# Nanobody variants against a TACK group single-stranded DNA binding protein

The target was the single-stranded DNA binding protein (Ssb-like OB fold domain-containing protein) from the TACK group.

Target sequence, possibly one domain of the protein: MYGQGKKPMKLNDLRPGMEHVNLRVKLVSLEEPREVETSYGITHVLVEGLVEDDSGKMGLTVWNERIEQLGRVKVGENVELKDCFVTSFKGVLSVNVGRDSEISTSDSANES

Starting nanobody, numbered sequentially along the chain: ELQLVESGGGLVQAGGSLTVSCAASGFTFSNYDMGWSRQAPGKERELVAGISTDDSTTYADTVKGRFTISRDNAKNTLYLQMNSLKPEDTAMYYCARIILLPRFGTDDIYWGQGTQVTVSG

All structures and binding outcomes described here came from computation rather than experiment.

Trial 1. Three binder mutations came together: aspartate 33 to glycine, leucine 100 to isoleucine and phenylalanine 104 to tryptophan. Asp33 had touched target Ile42 and hydrogen-bonded to His44, Leu100 had met target Val36 and Trp63, and Phe104 target Phe89. Predicted binding was far weaker than for the start, which remained the incumbent. No reliable pose emerged to show which mutation was responsible.

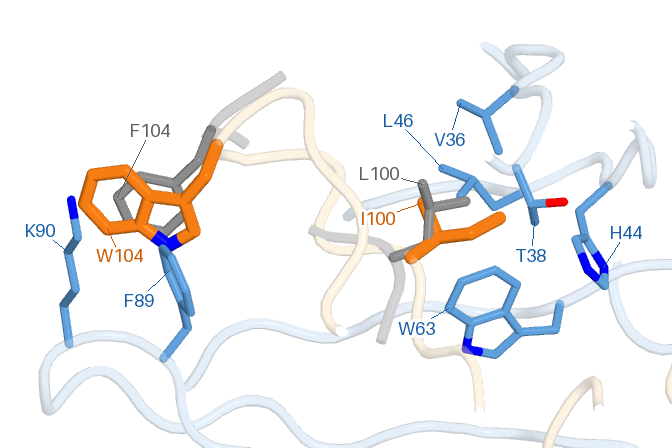
Leucine 100 to isoleucine and phenylalanine 104 to tryptophan, with old side chains gray, new ones orange and target residues, including Val36, Trp63 and Phe89, blue. Only one of the repeated predictions is pictured each time, with dashes for its possible hydrogen bonds; the text goes by what most predictions agree on, which may be fewer bonds.

Trial 2. Aspartate 33 to glycine was combined with glycine 35 to leucine and serine 52 to phenylalanine. Gly35 had grazed target Tyr40, while Ser52, like Asp33, lay against target Ile42. The variant was predicted to bind far worse. It could not be placed confidently, perhaps because of crowding or the missing aspartate.

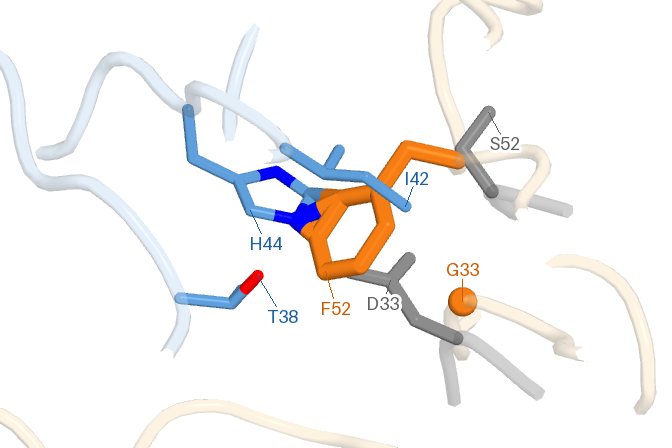
Serine 52 to phenylalanine and aspartate 33 to glycine, near target Ile42 and His44.

Trial 3. Aspartate 33 to leucine changed only the CDR1 partner of target Ile42 and His44. Predicted binding was far weaker. No dependable pose remained, and since leucine is similar in size but nonpolar, the aspartate's hydrogen bond or charge probably mattered.

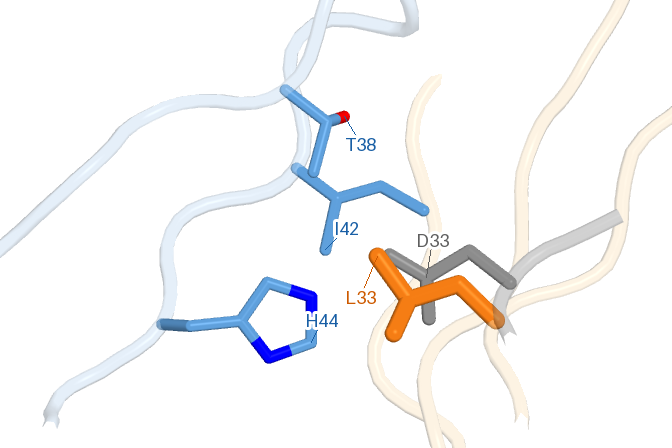
Aspartate 33 to leucine, with target Thr38, Ile42 and His44.

Trial 4. Isoleucine 51 to valine and isoleucine 109 to valine shortened two side chains, the first skimming target Ile42, the second target Ser39 and Tyr40. Predicted binding was essentially unchanged, and the incumbent stayed. Val51 still skimmed Ile42 and Val109 had no consistent partner, suggesting that the removed methyl groups contributed little.

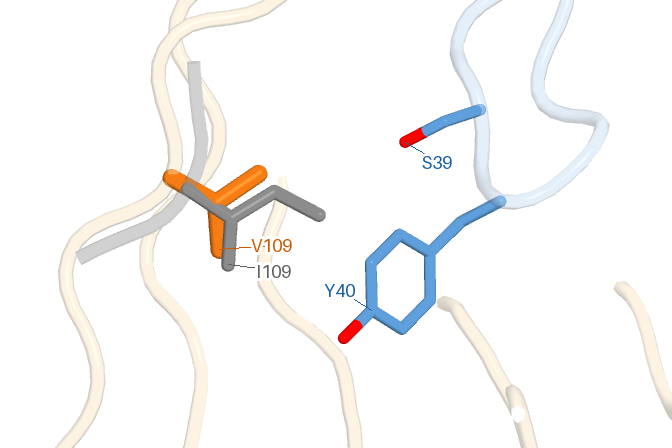
Isoleucine 109 to valine, with target Ser39 and Tyr40.

Trial 5. Serine 56 to arginine altered a CDR2 residue with no stable target contact. This variant was predicted to bind better and became the incumbent. Arg56 hydrogen-bonded to the backbone of target Thr43, so its longer reach probably explained the gain. Binder Asp33 lost its packing against target His44 but kept the hydrogen bond.

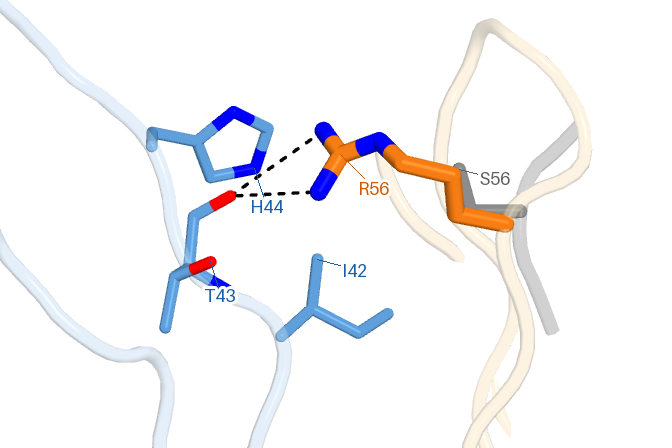
Serine 56 to arginine, with target Ile42, Thr43 and His44.

Trial 6. Asparagine 31 to glutamate accompanied aspartate 33 to tyrosine. Asn31 had rested on target Phe85, and Asp33 had engaged target Ile42 and His44. Predicted binding fell far below the incumbent's. No trustworthy pose was found; losing Asp33 may have sufficed, leaving the glutamate's effect unknown.

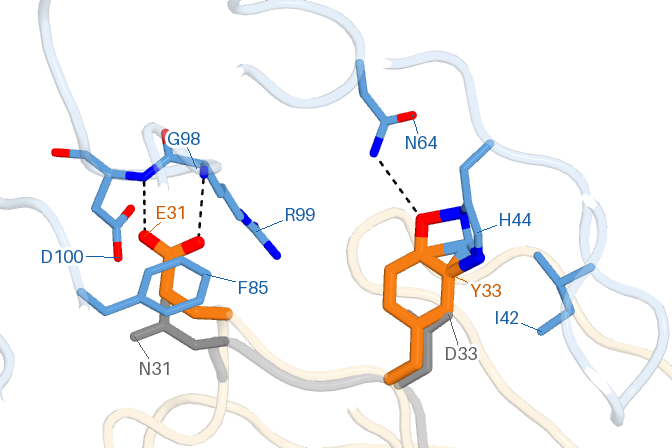
Asparagine 31 to glutamate and aspartate 33 to tyrosine, near target Ile42, His44 and Phe85.

Trial 7. Aspartate 33 to tyrosine, at the contact with target Ile42 and His44, was paired with glycine 35 to histidine, beside target Tyr40. The pair was predicted to bind far worse. Its placement was uncertain, consistent with a need for Asp33, though two added rings might also have crowded the site.

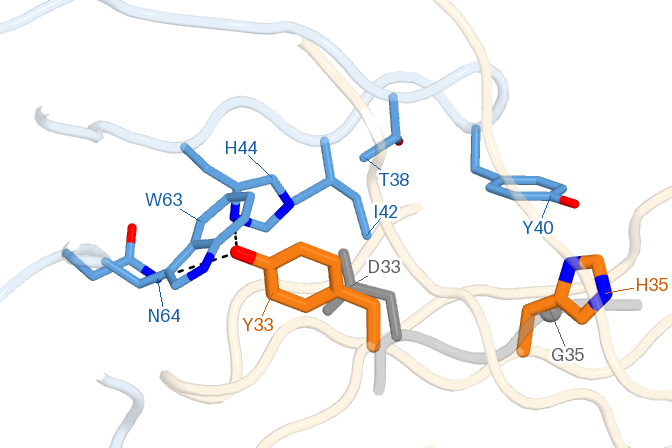
Aspartate 33 to tyrosine and glycine 35 to histidine, near target Tyr40, Ile42 and His44.

Trial 8. The mutations were arginine 56 to valine and proline 102 to tyrosine. Arg56 had bonded to target Thr43; Pro102, in CDR3, had touched target Leu46, Glu48 and Trp63, its backbone hydrogen-bonding to Arg34. Predicted binding was weaker. Tyr102 hydrogen-bonded to target Arg34 and lay against it, Val36 and Leu46. However, Val56 found no lasting partner and binder Arg103 lost a hydrogen bond to the target Gly49 backbone; either loss could have contributed.

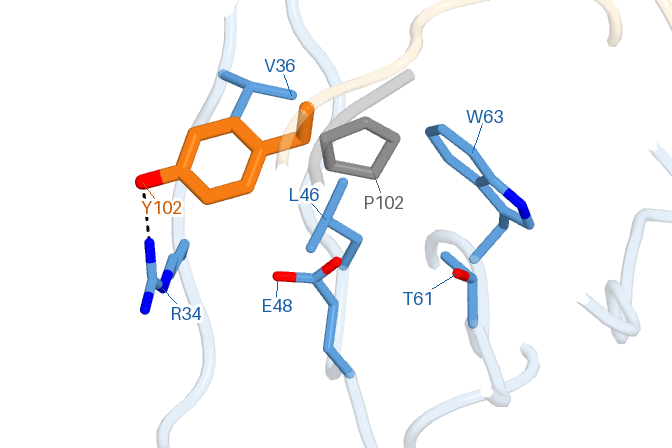
Proline 102 to tyrosine, with target Arg34, Val36, Leu46, Glu48 and Trp63.

Trial 9. Isoleucine 51 to serine, leucine 100 to aspartate and isoleucine 109 to methionine were tried together. Both isoleucines had only brushed the target, whereas Leu100 sat among target Val36, Thr38 and Trp63. The result was far weaker predicted binding. The pose shifted, with Asp100 hydrogen-bonding to target Ser39. CDR1 gained contacts, but binder Ser37, Ile98 and Leu101 lost theirs with target Tyr40, Thr38 and Phe89, respectively. Placing a charge in a largely nonpolar patch was a plausible cause, though not isolated.

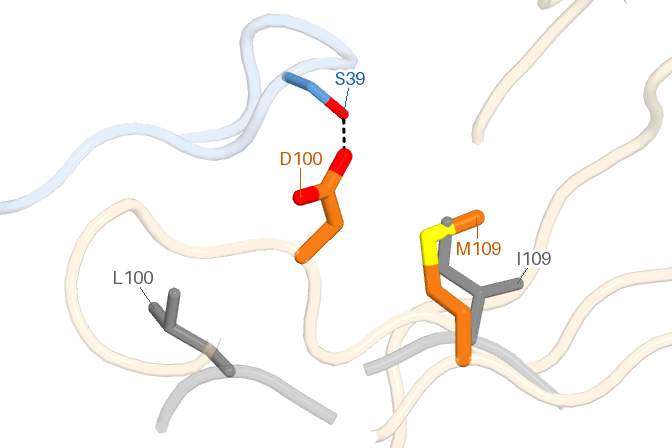
Leucine 100 to aspartate and isoleucine 109 to methionine, with target Ser39 and the old binder superimposed on the new pose.

Trial 10. This trial combined phenylalanine 27 to lysine, isoleucine 51 to leucine and aspartate 107 to glutamate. The first two positions had grazed target Glu19 and Ile42, respectively, and Asp107 had hydrogen-bonded to the backbone and side chain of target Ser39. Predicted binding was stronger, and all three were carried forward. Their contacts stayed the same, but binder Ser30 gained a hydrogen bond to target Asp100, and binder Asp33 again packed against target His44. These gains may have outweighed binder Arg71 nearing the like-charged target Arg99; no single mutation could be credited.

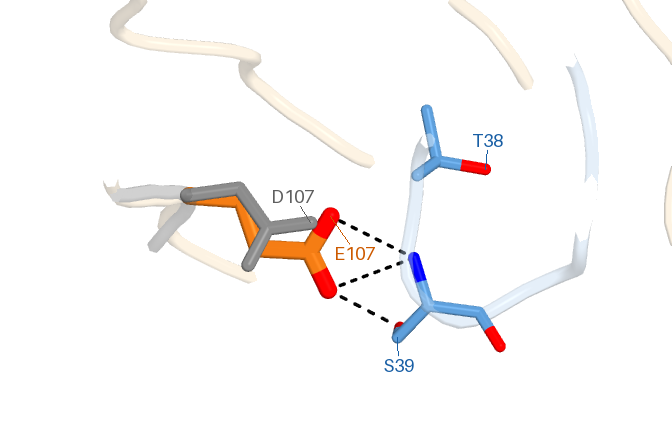
Aspartate 107 to glutamate, with target Thr38 and Ser39.

Trial 11. Lysine 27 to phenylalanine, a reversion beside target Glu19, came with leucine 101 to tyrosine, where the leucine had leaned on target Phe89. Predicted to bind better, this design became the incumbent. Phe27 remained marginal, while Tyr101 kept the Phe89 contact, touched target Ser88 and hydrogen-bonded to its backbone. Binder Leu100 traded target Val36 for His44. Tyrosine's combination of ring and hydroxyl may have helped, although the reversion could also have contributed.

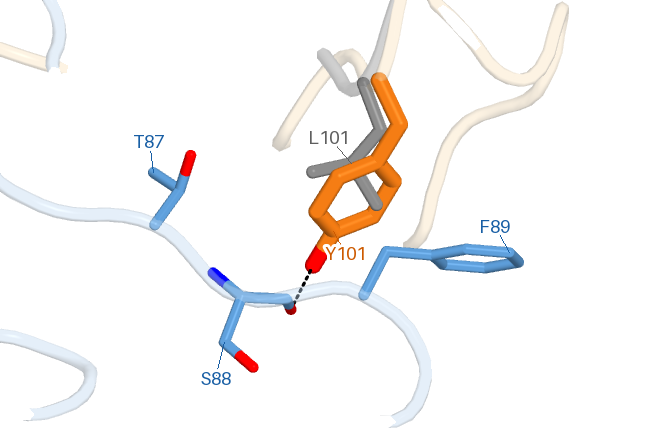
Leucine 101 to tyrosine, with target Thr87, Ser88 and Phe89.

Trial 12. Proline 102 to isoleucine was paired with arginine 103 to histidine. Pro102 had touched target Leu46 and Trp63 and made a backbone hydrogen bond to Arg34; Arg103 had packed against target Glu48 and bonded to it through its own backbone. Predicted binding was far weaker. Ile102 touched target Arg34, Val36, Leu46 and Glu48 but lacked the hydrogen bond and Trp63 contact, while His103 kept only its backbone bond. Losing proline's rigidity or the positive charge near Glu48 may have been costly.

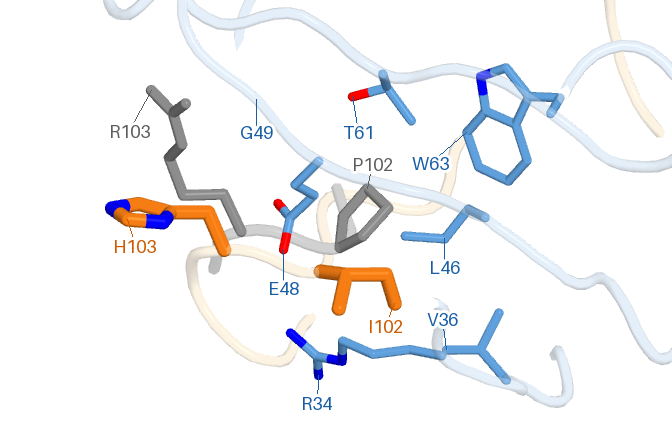
Proline 102 to isoleucine and arginine 103 to histidine, near target Arg34, Leu46, Glu48 and Trp63.

Trial 13. Aspartate 33 to glycine came with phenylalanine 104 to threonine. Asp33 had contacted target Ile42 and His44, and Phe104 target Phe89 and Val92. The variant was predicted to bind far worse. As with every Asp33 replacement, no reliable pose resulted, so the threonine's effect could not be judged.

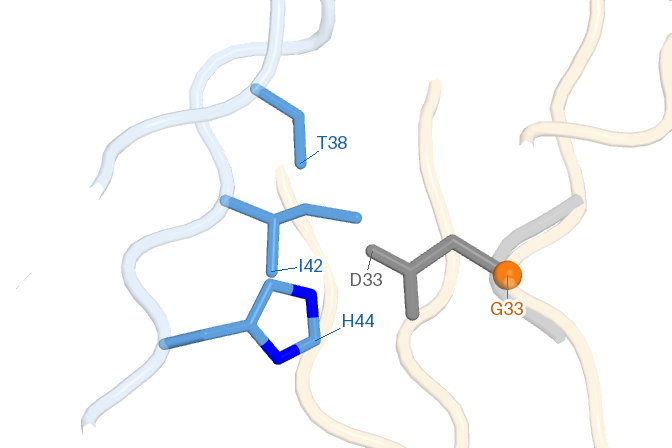
Aspartate 33 to glycine, with target Thr38, Ile42 and His44.

Trial 14. Tyrosine 101 to serine alone changed the residue that met target Ser88 and Phe89. Predicted binding weakened. Ser101 still touched Phe89, as binder Asp108 now did, but both Ser88 interactions disappeared, suggesting that a hydroxyl needed the ring's reach and surface here.

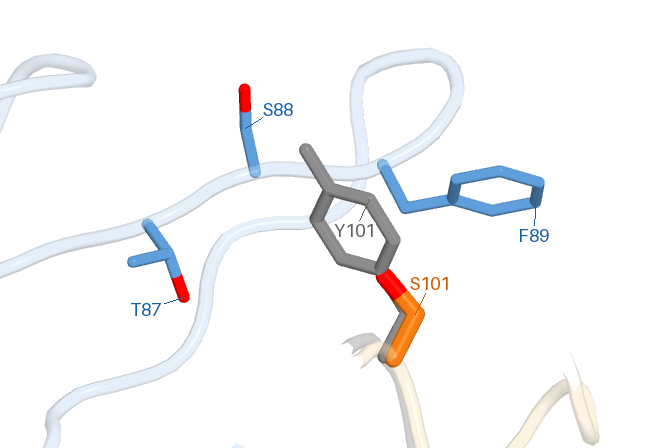
Tyrosine 101 to serine, with target Thr87, Ser88 and Phe89.

Trial 15. Phenylalanine 27 to tyrosine accompanied isoleucine 99 to leucine. Phe27 had brushed target Glu19, and Ile99 had rested on target Thr87. The design was predicted to bind worse than the incumbent. Both contacts persisted, leaving the decline unexplained.

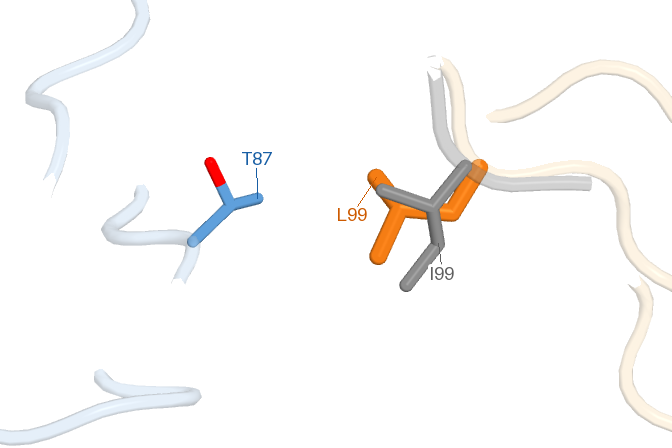
Isoleucine 99 to leucine, with target Thr87.

Trial 16. Isoleucine 98 to valine trimmed a side chain lying against target Thr38 and Tyr40. Predicted binding was about the same, and the incumbent stayed. Val98 kept both contacts and binder Leu47 gained one with target Ser39, so the smaller branched residue apparently sufficed.

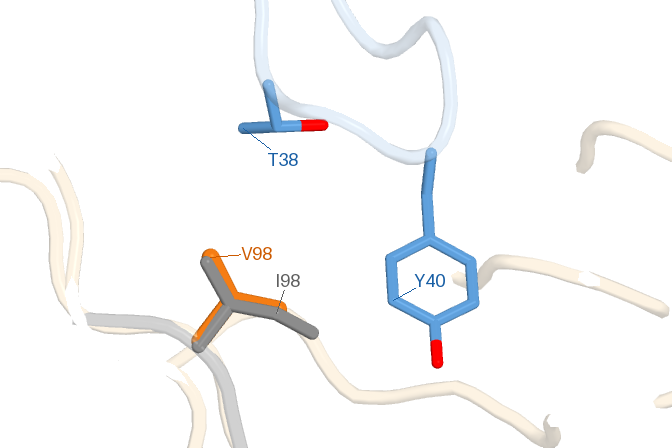
Isoleucine 98 to valine, with target Thr38 and Tyr40.

Trial 17. The mutations were threonine 28 to alanine, asparagine 31 to tyrosine and isoleucine 99 to serine. Thr28 had hydrogen-bonded to target Glu19, while Asn31 and Ile99 had touched target Phe85 and Thr87, respectively. Predicted binding was weaker. Tyr31 spread across target Glu19, Phe85 and Asp100, but Ala28 merely touched Glu19 and Ser99 had no consistent partner. Binder Tyr32 and Asp33 also lost packing, and Tyr101 its hydrogen bond. Together these losses probably outweighed the added surface.

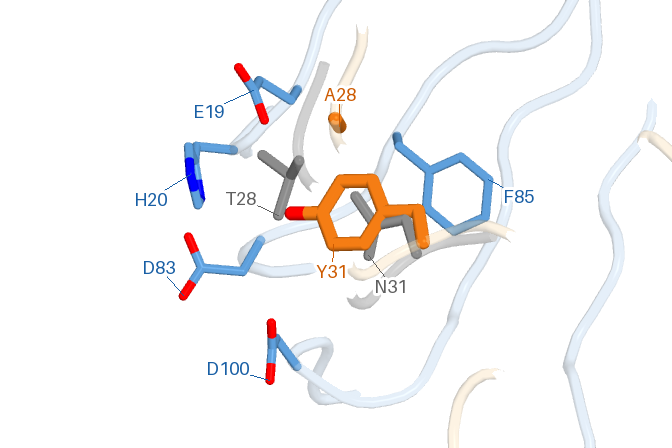
Asparagine 31 to tyrosine and threonine 28 to alanine, near target Glu19, Phe85 and Asp100.

The best design overall came from trial 11 and was predicted to bind far better than the start, with a confidently modelled interface. It carried isoleucine 51 to leucine, serine 56 to arginine, leucine 101 to tyrosine and aspartate 107 to glutamate.

Final sequence: ELQLVESGGGLVQAGGSLTVSCAASGFTFSNYDMGWSRQAPGKERELVAGLSTDDRTTYADTVKGRFTISRDNAKNTLYLQMNSLKPEDTAMYYCARIILYPRFGTEDIYWGQGTQVTVSG

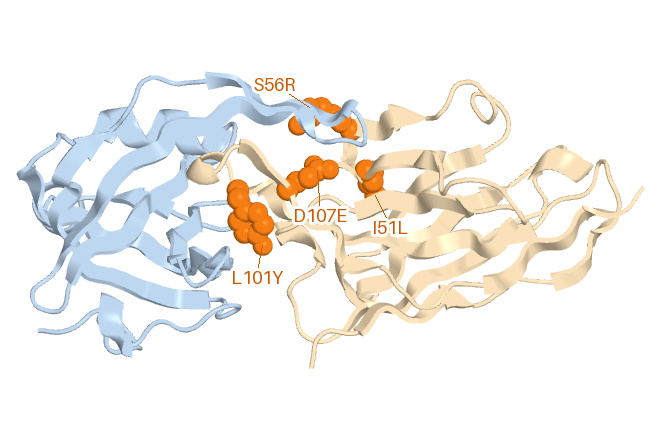
The final complex, with the target pale blue, the binder pale orange and side chains that differ from the start as orange spheres.

The predictions most consistently favored aspartate at binder position 33, facing target His44. Single mutations also supported a long hydrogen-bond donor, arginine, at 56 and tyrosine at 101, reaching the target backbone at Thr43 and Ser88, respectively. The favored CDR3 had isoleucine or valine at 98 against target Tyr40, nonpolar Leu100 and Pro102 against target Trp63, Arg103 beside target Glu48 and Phe104 on target Phe89, although the last four were changed only in combinations. Around these, binder Thr28, Ser37 and an acidic residue at 107 hydrogen-bonded to target Glu19, Tyr40 and Ser39, respectively. The predictions argued against replacing Asp33 or shrinking Tyr101 to serine and, less cleanly, against a negative charge at binder position 100 or replacing Pro102 and Arg103 together.